Fitting a minibinder to the cleft of an S1 peptidase

The site on this peptidase S1 domain-containing protein posed a mixed chemical problem. Aromatic rings that favor burial sat among aspartates and backbone groups that are costly to strip of water, so a binder had to cover the former while finding polar partners for the latter.

Target sequence: MTVLRASAVTAAACAAVLATALPSSAINSYNATPAPERTEVGALIATWDNDGDPTTPDRVDWVCSGTMIDADTFLTAAHCTTDWPDNVKFYVSLDQDVQAGLDAAAKKYPGDPAAQASAVAVQGTAHSHPDYPGPSSDPHDISVIELPATQVKARWTFTPATLPTADQLGALGPQGLNSTDWFVAGYGTQEAQRGPGGQTHPGGGVRMKAPVTYNALNDAWVRLGMTAPQGNGGACYGDSGGPNFAVIGGRNVLAATTITGDGPCYATNVSYRLDTPGARAFLAPFVKLP

Starting binder sequence: MNFDALDEDEVMKELAKMMKRLKRGMKRAKSEEQYKQFKRLYKLLKVYYKHLKKGFGVGNIYRFLADAKKALKRAEKALR

Here is the predicted structure of the unmutated complex.
Amino acid sequence: MTVLRASAVTAAACAAVLATALPSSAINSYNATPAPERTEVGALIATWDNDGDPTTPDRVDWVCSGTMIDADTFLTAAHCTTDWPDNVKFYVSLDQDVQAGLDAAAKKYPGDPAAQASAVAVQGTAHSHPDYPGPSSDPHDISVIELPATQVKARWTFTPATLPTADQLGALGPQGLNSTDWFVAGYGTQEAQRGPGGQTHPGGGVRMKAPVTYNALNDAWVRLGMTAPQGNGGACYGDSGGPNFAVIGGRNVLAATTITGDGPCYATNVSYRLDTPGARAFLAPFVKLP
Amino acid sequence: MNFDALDEDEVMKELAKMMKRLKRGMKRAKSEEQYKQFKRLYKLLKVYYKHLKKGFGVGNIYRFLADAKKALKRAEKALR
């Protein structure tokens, strides 16, 4: 009988734990966790000749994130693949830690950007949406990198992400969207949102994930909440082009790609929907759509 | 739509400040070689600045800033 009445102490302990989990000072920081299991998620690497002088080294940087959507197609954002110098080359890496790989490659292949990028990644061909940039109603901020499938398969094992069906997010409705679990993944979630340079992990380059919550849906966009008191993280620097997963029917559906958010990265992640007529029309030449 | 991806005031202000210093270095260069040093770094900062204005790209920005500050300091020292 006394064991059945220990509930009052247990309830008070649960309430105390919840109260300590809501310190007001944590709203500016995210906690992301490593995502070694998201092997379909990769980093976009760019090389370019900044000065046109063949005697000076080209640049080699990881710049965005993305997701494999079939054996040879990497999905990212058009703002990641446009407005580079004309000599830009793109590479995709599915490594967990791309920054460590690039650092090692820079030592092994000094002055050789192609060898440095190839040490960690596979070269591909970018196909940016031809109408990017578009209006706010549909910015056309979508791009794919076509990759040589045999080279990708030789380096990595992955299952391509599940793309959404037409208007799958719209079909859930507001109640279905509010009850759906979401998470984001990318190589940029390590950077600080308010402080100088990601004081814990400046520069990023490691695949991470964080939970986010549904906020709003419009014709081209989904908005996701990044509020830390709910245990959320969120997308920030270098996460552009990366996946926003919605858990639907027990599966991780690649529902949107990260574009940007509010300036401080505190409140809202803004992502390009993949279930829309516009996105599906762009993707159809490259991949079989469900 | 205005997408602010970074603590834009601090990073964008730092880039703009360095770009102004680089323009000044180009005007003060005593040789074609010194002029080219300043111009190359200016063009590189401009690429990063342009992409930061567009969204959450340029994932290694803090590492880039550290390297760029070092290169700028070296180039300015050579003018003295």

All structures and binding changes here were computed from predicted interfaces, not measured.

The 80-residue binder began with its second helix against the target's Trp48, Asp83 and Trp84. The following loop carried Phe56 into a pocket by the target's Cys236, Ser240 and Thr260, and the third helix touched the target's Tyr237. Each design was made from, and compared with, the best so far, called the template.

The first design combined p.Arg40Ala, p.Phe56Leu and p.Tyr62Leu, which the model said weakened the interface. Binder Arg40 had paired with target Asp51, Phe56 had occupied the pocket, and Tyr62 had leaned on target Tyr237. No reliable pose emerged afterward, so the loss could not be traced to any one swap.

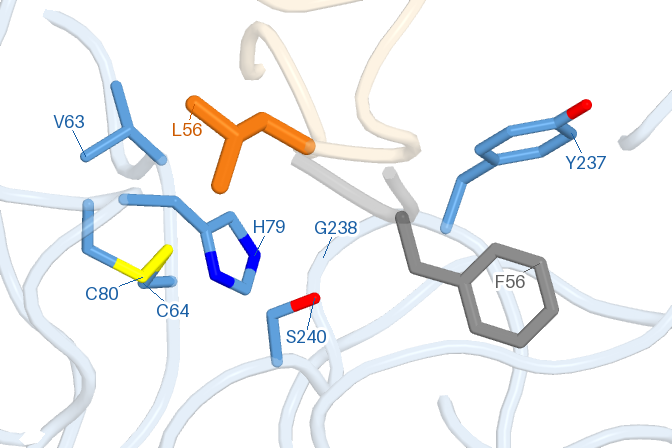
The p.Phe56Leu swap near target His79, Tyr237 and Ser240, with the old side chain gray, the new one orange and target residues blue. Throughout, dashed lines are the polar contacts of just the one model drawn; the text goes by what most predictions agree on, which may be fewer bonds.

Introducing p.Tyr62Asp increased predicted affinity. This third-helix position left target Tyr237 to lie against Thr200 and His201, hydrogen-bonding to the latter's backbone. A short carboxylate is a good acceptor for a backbone amide, which plausibly explained the gain, although binder Glu10 also found a salt bridge to target Arg194. This became the template.

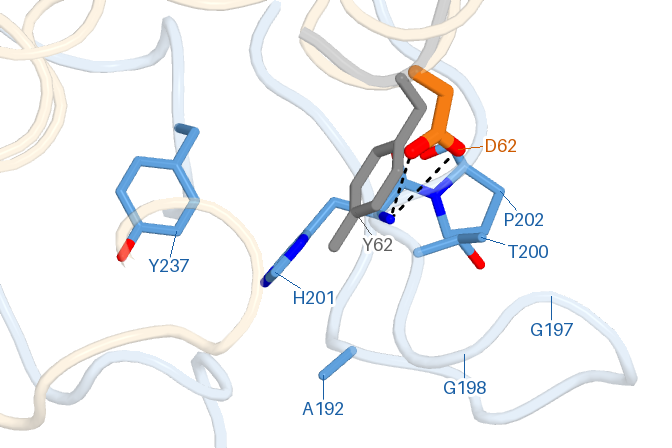
The p.Tyr62Asp swap near target Thr200, His201 and Tyr237.

Relative to that template, p.Tyr48Phe, p.His51Lys and p.Phe56Trp together seemed to favor the modelled complex. In a shifted pose, the binder's larger Trp56 reached target Thr258 and hydrogen-bonded to the Asp262 backbone. Binder Lys51 kept the histidine's bonds to the backbone of target His79 and Thr82, while Phe48 lost steady contact with the target's Trp48. Credit could not be divided, and all three were carried forward.

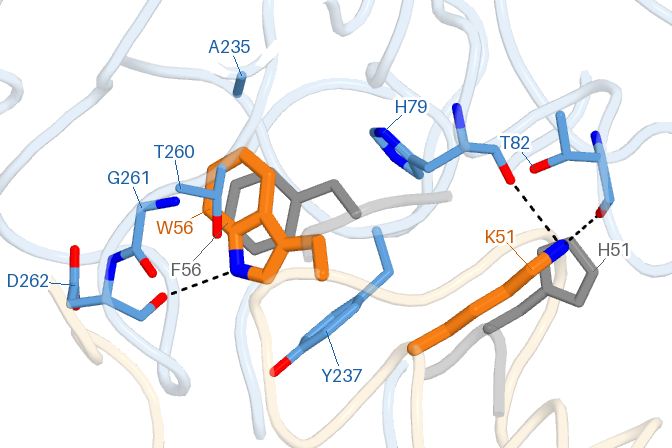
The p.Phe56Trp and p.His51Lys swaps near target His79, Thr82, Tyr237 and Asp262.

The next swap, p.Phe38Tyr, was computed to enhance affinity. Neither ring at this second-helix position made steady contact with the target, so local contacts offered no explanation. The pose did move, bringing binder Leu44 onto target Asp51 and binder Val47 onto target Trp84 and Pro85, and the effect may have been indirect. The template now included Tyr38.

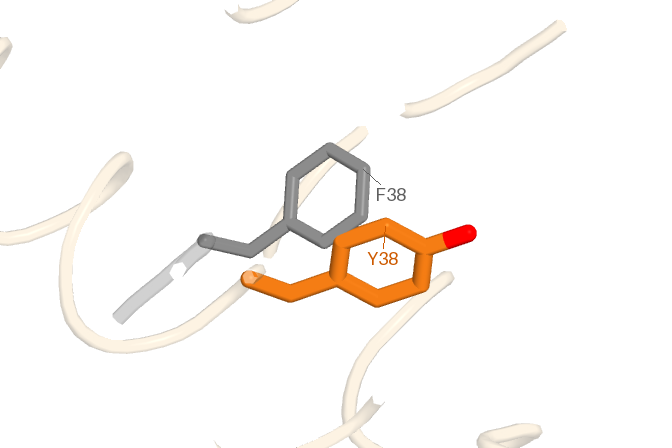
The p.Phe38Tyr swap, with the old binder laid onto the new pose and no target residue close enough to draw.

For p.Trp56Met, p.Asp62Gly and p.Asp67Tyr together, the model predicted a far weaker interface. Binder Met56 touched less of the pocket, losing target Met226, Thr258 and Asn269 among others, and Gly62 abandoned the target's His201 loop. In the third helix, Tyr67 gained packing but gave up the salt bridge to target Arg59. Any of these losses could have contributed.

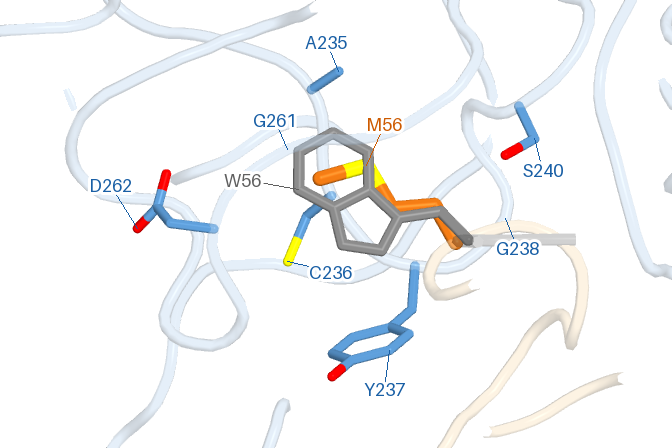
The p.Trp56Met swap near target Cys236, Tyr237 and Ser240.

Introducing p.Val47Gln, p.Ile61Leu and p.Asp67Leu left predicted affinity about unchanged, and the template stayed. Binder Gln47 kept target Pro85 but not Trp84, and Leu61 covered target His201 and Tyr237 as isoleucine had. Binder Leu67 still lay on target Asn50 and Arg59 without bonding to them, suggesting that the salt bridge was dispensable, at least in this combination.

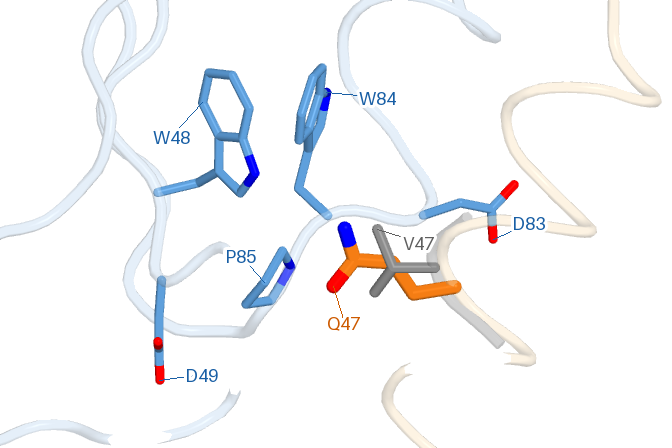
The p.Val47Gln swap near target Trp84 and Pro85.

Against the template, p.Gly55Leu, p.Asp62Tyr and p.Asp67Glu appeared to disfavor the predicted complex. Binder Leu55 added packing on target His79 and Thr260, and Glu67 preserved the bridge to target Arg59. Binder Tyr62 traded the backbone bond at target His201 for one at Gln199. Since this reversed an earlier gain, it was the natural suspect, though it was not isolated here.

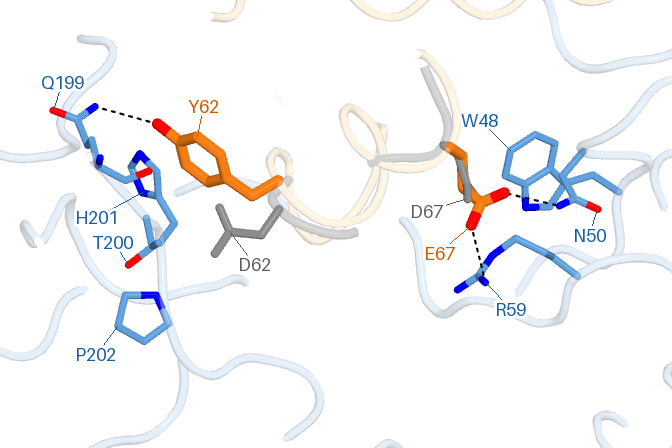
The p.Asp62Tyr and p.Asp67Glu swaps near target Asn50, Arg59, Gln199 and His201.

On its own, p.Trp56Tyr was roughly neutral for predicted affinity and was not adopted. The pose shifted, and the tyrosine rested on target His79 and Ile259, giving up the tryptophan's extensive pocket contacts. Binder Gln37 and Arg40 meanwhile engaged the target's loop around Gly52. These contacts may have compensated, so filling the pocket was apparently not the only workable arrangement.

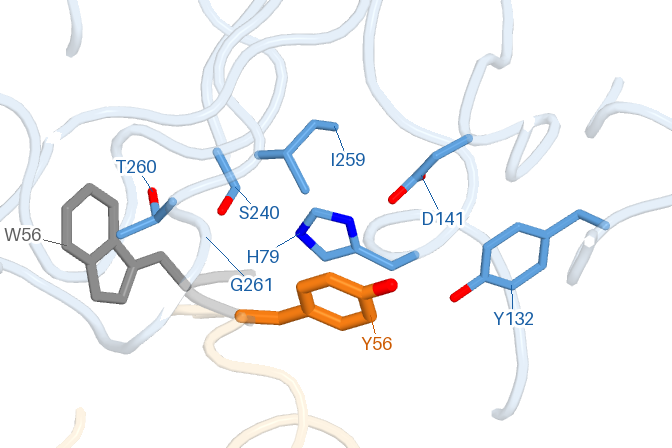
The p.Trp56Tyr swap near target His79, Ser240 and Ile259.

The model said p.Gly55Ser left the interface about as strong. The loop glycine had only grazed the target, whereas serine hydrogen-bonded to target Thr260 and the Gly261 backbone. Next door, binder Lys54 exchanged target Asp83 for Asp141. The new bonds perhaps only repaid the water they displaced, and the template kept glycine.

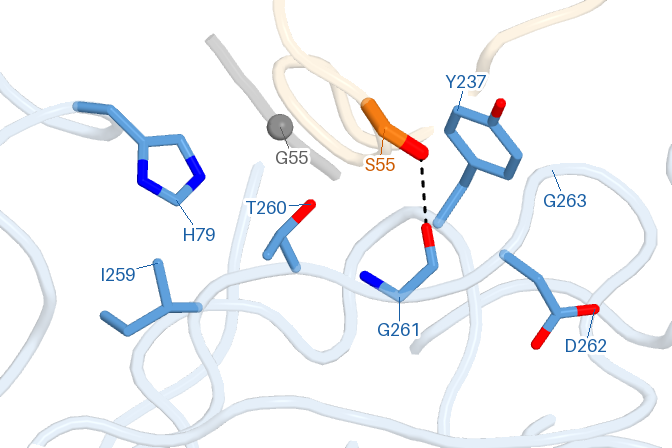
The p.Gly55Ser swap near target Thr260 and Gly261.

Introducing p.Lys51Arg decreased predicted affinity. Near the end of the second helix, lysine had bonded to the backbone of target His79 and Thr82 while lying along Asp83 and Trp84. Arginine kept only the Thr82 bond, and the pose shifted. Positive charge was evidently not enough, and the broad guanidinium probably fitted these carbonyls less well than a compact amine.

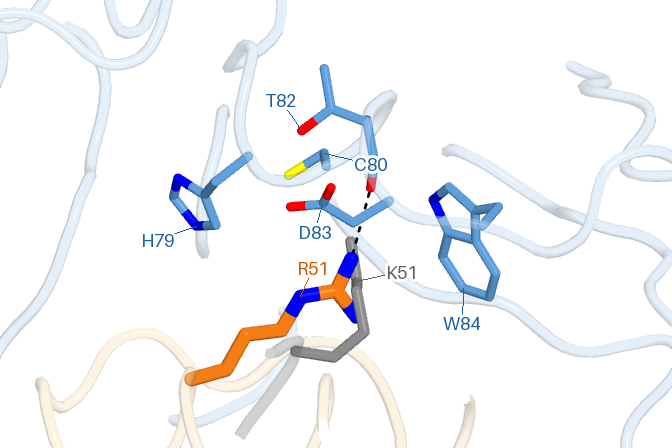
The p.Lys51Arg swap near target His79, Thr82 and Trp84.

At the same position, p.Lys51Gln also seemed to disfavor the modelled complex. The shorter, neutral amide made only glancing contact with target His79, Thr82 and Trp84, and the pose again moved. Together with arginine, this suggested that the position needed to reach both backbone carbonyls, as lysine and histidine had.

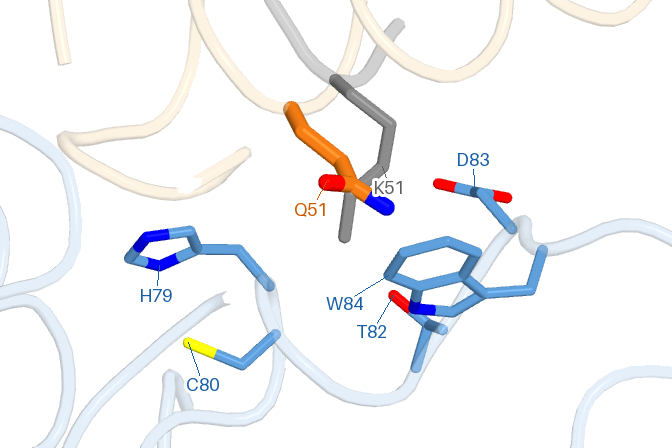
The p.Lys51Gln swap near target His79, Thr82 and Trp84.

The swap p.Val47Ile came out as affinity-reducing in the prediction. Isoleucine kept target Trp84 and Pro85 and added Asp83, but binder Phe64 lost its contact with Trp84. Extra branched bulk may have disturbed the shared packing around that ring in a way that the flexible glutamine had not.

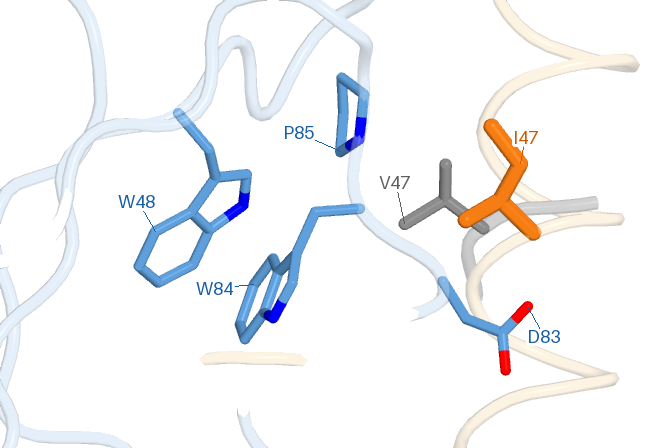
The p.Val47Ile swap near target Asp83, Trp84 and Pro85.

According to the model, p.Lys50Ala left the interface's strength essentially intact. Alanine still touched target Asp83 but could not form the salt bridge, and the binder's loop lost some backbone hydrogen bonds. The ion pair seemed to be worth little, perhaps because binder Lys54 also served that aspartate. The template was retained.

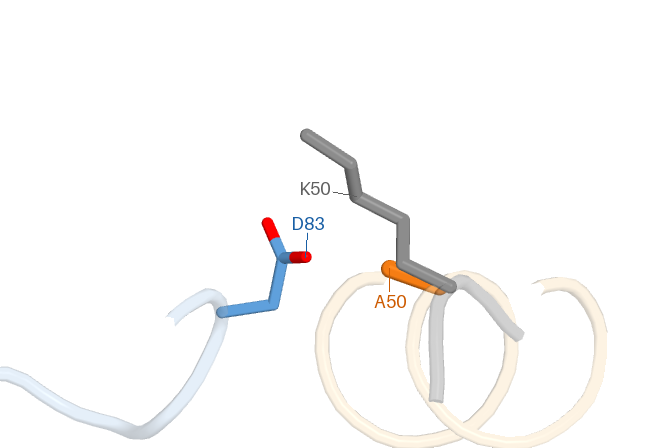
The p.Lys50Ala swap beside target Asp83.

Introducing p.Arg63Lys lowered computed affinity. Both residues formed a salt bridge from the third helix to target Asp61, but only arginine also hydrogen-bonded to target Gln99. Neighboring binder Phe64 came off target Trp48 and Trp84 as well. By engaging both partners, the guanidinium may have held this helix in place.

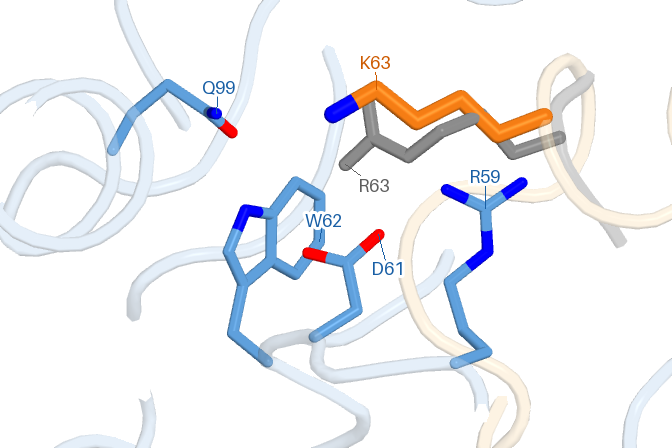
The p.Arg63Lys swap near target Asp61 and Gln99.

Relative to the template, p.Arg74His seemed to leave predicted complex formation unaffected, and it was not kept. Arginine, late in the third helix, had bonded to the backbone of target Asp51, while histidine made no lasting contact. That peripheral bond presumably contributed little.

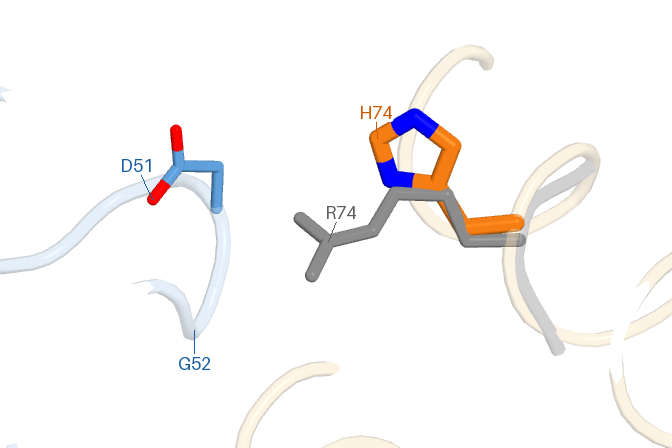
The p.Arg74His swap near target Asp51 and Gly52.

The combination of p.Glu8Lys, p.Val47Trp and p.Phe48His was predicted to reduce affinity. In the first helix, Lys8 lacked the glutamate's bond to target Tyr237, and binder His48 left the target's Trp48. Binder Trp47 added bonds to the backbone of target Thr82 and Asp83, but the pose shifted and binder Lys50 lost Asp83. Crowding would fit the isoleucine result, though the swaps could not be separated.

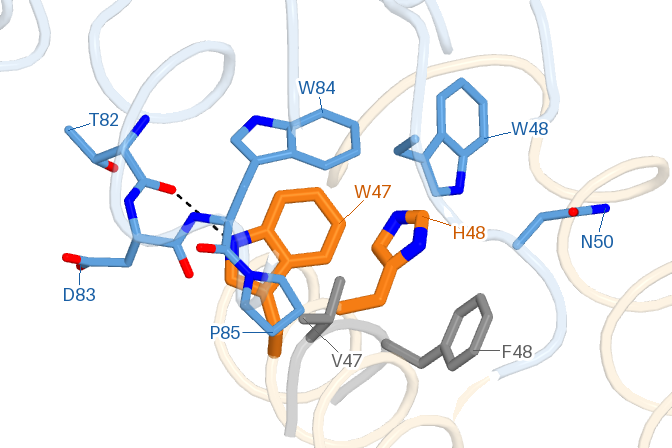
The p.Val47Trp and p.Phe48His swaps near target Trp48, Asp83 and Trp84.

The best design overall was therefore the fourth, carrying p.Phe38Tyr, p.Tyr48Phe, p.His51Lys, p.Phe56Trp and p.Tyr62Asp. It was predicted to bind far better than the start, with a confidently modelled interface.

Final binder sequence: MNFDALDEDEVMKELAKMMKRLKRGMKRAKSEEQYKQYKRLYKLLKVFYKKLKKGWGVGNIDRFLADAKKALKRAEKALR

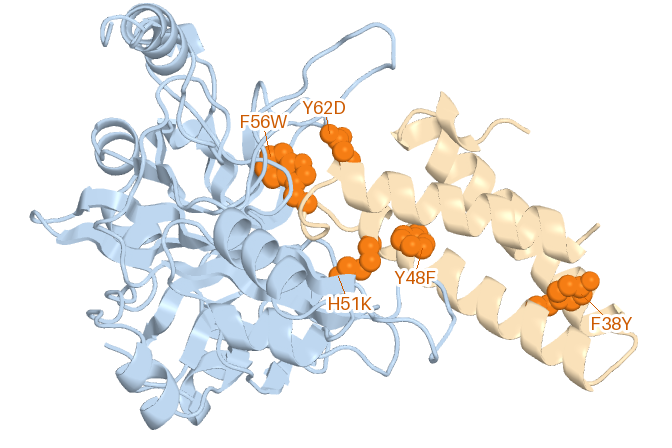
The whole final complex, with the target pale blue, the binder pale orange and side chains that differ from the start as orange spheres.

The predictions favored well-placed polar groups on the binder: Lys51 reaching the backbone of target His79 and Thr82, Asp62 at the target's His201 backbone, and Arg63 spanning target Asp61 and Gln99. They favored an aromatic residue at binder position 56, either tryptophan in the pocket or tyrosine in another pose, and a compact Val47 sharing target Trp84 with binder Phe64. Binder Tyr38 was preferred for reasons the contacts left unclear, while positions 50, 55 and 74 tolerated the single swaps tried. The predictions argued against arginine or glutamine at 51, lysine at 63, isoleucine and possibly tryptophan at 47, and, on evidence from combined swaps only, leucine or methionine at 56.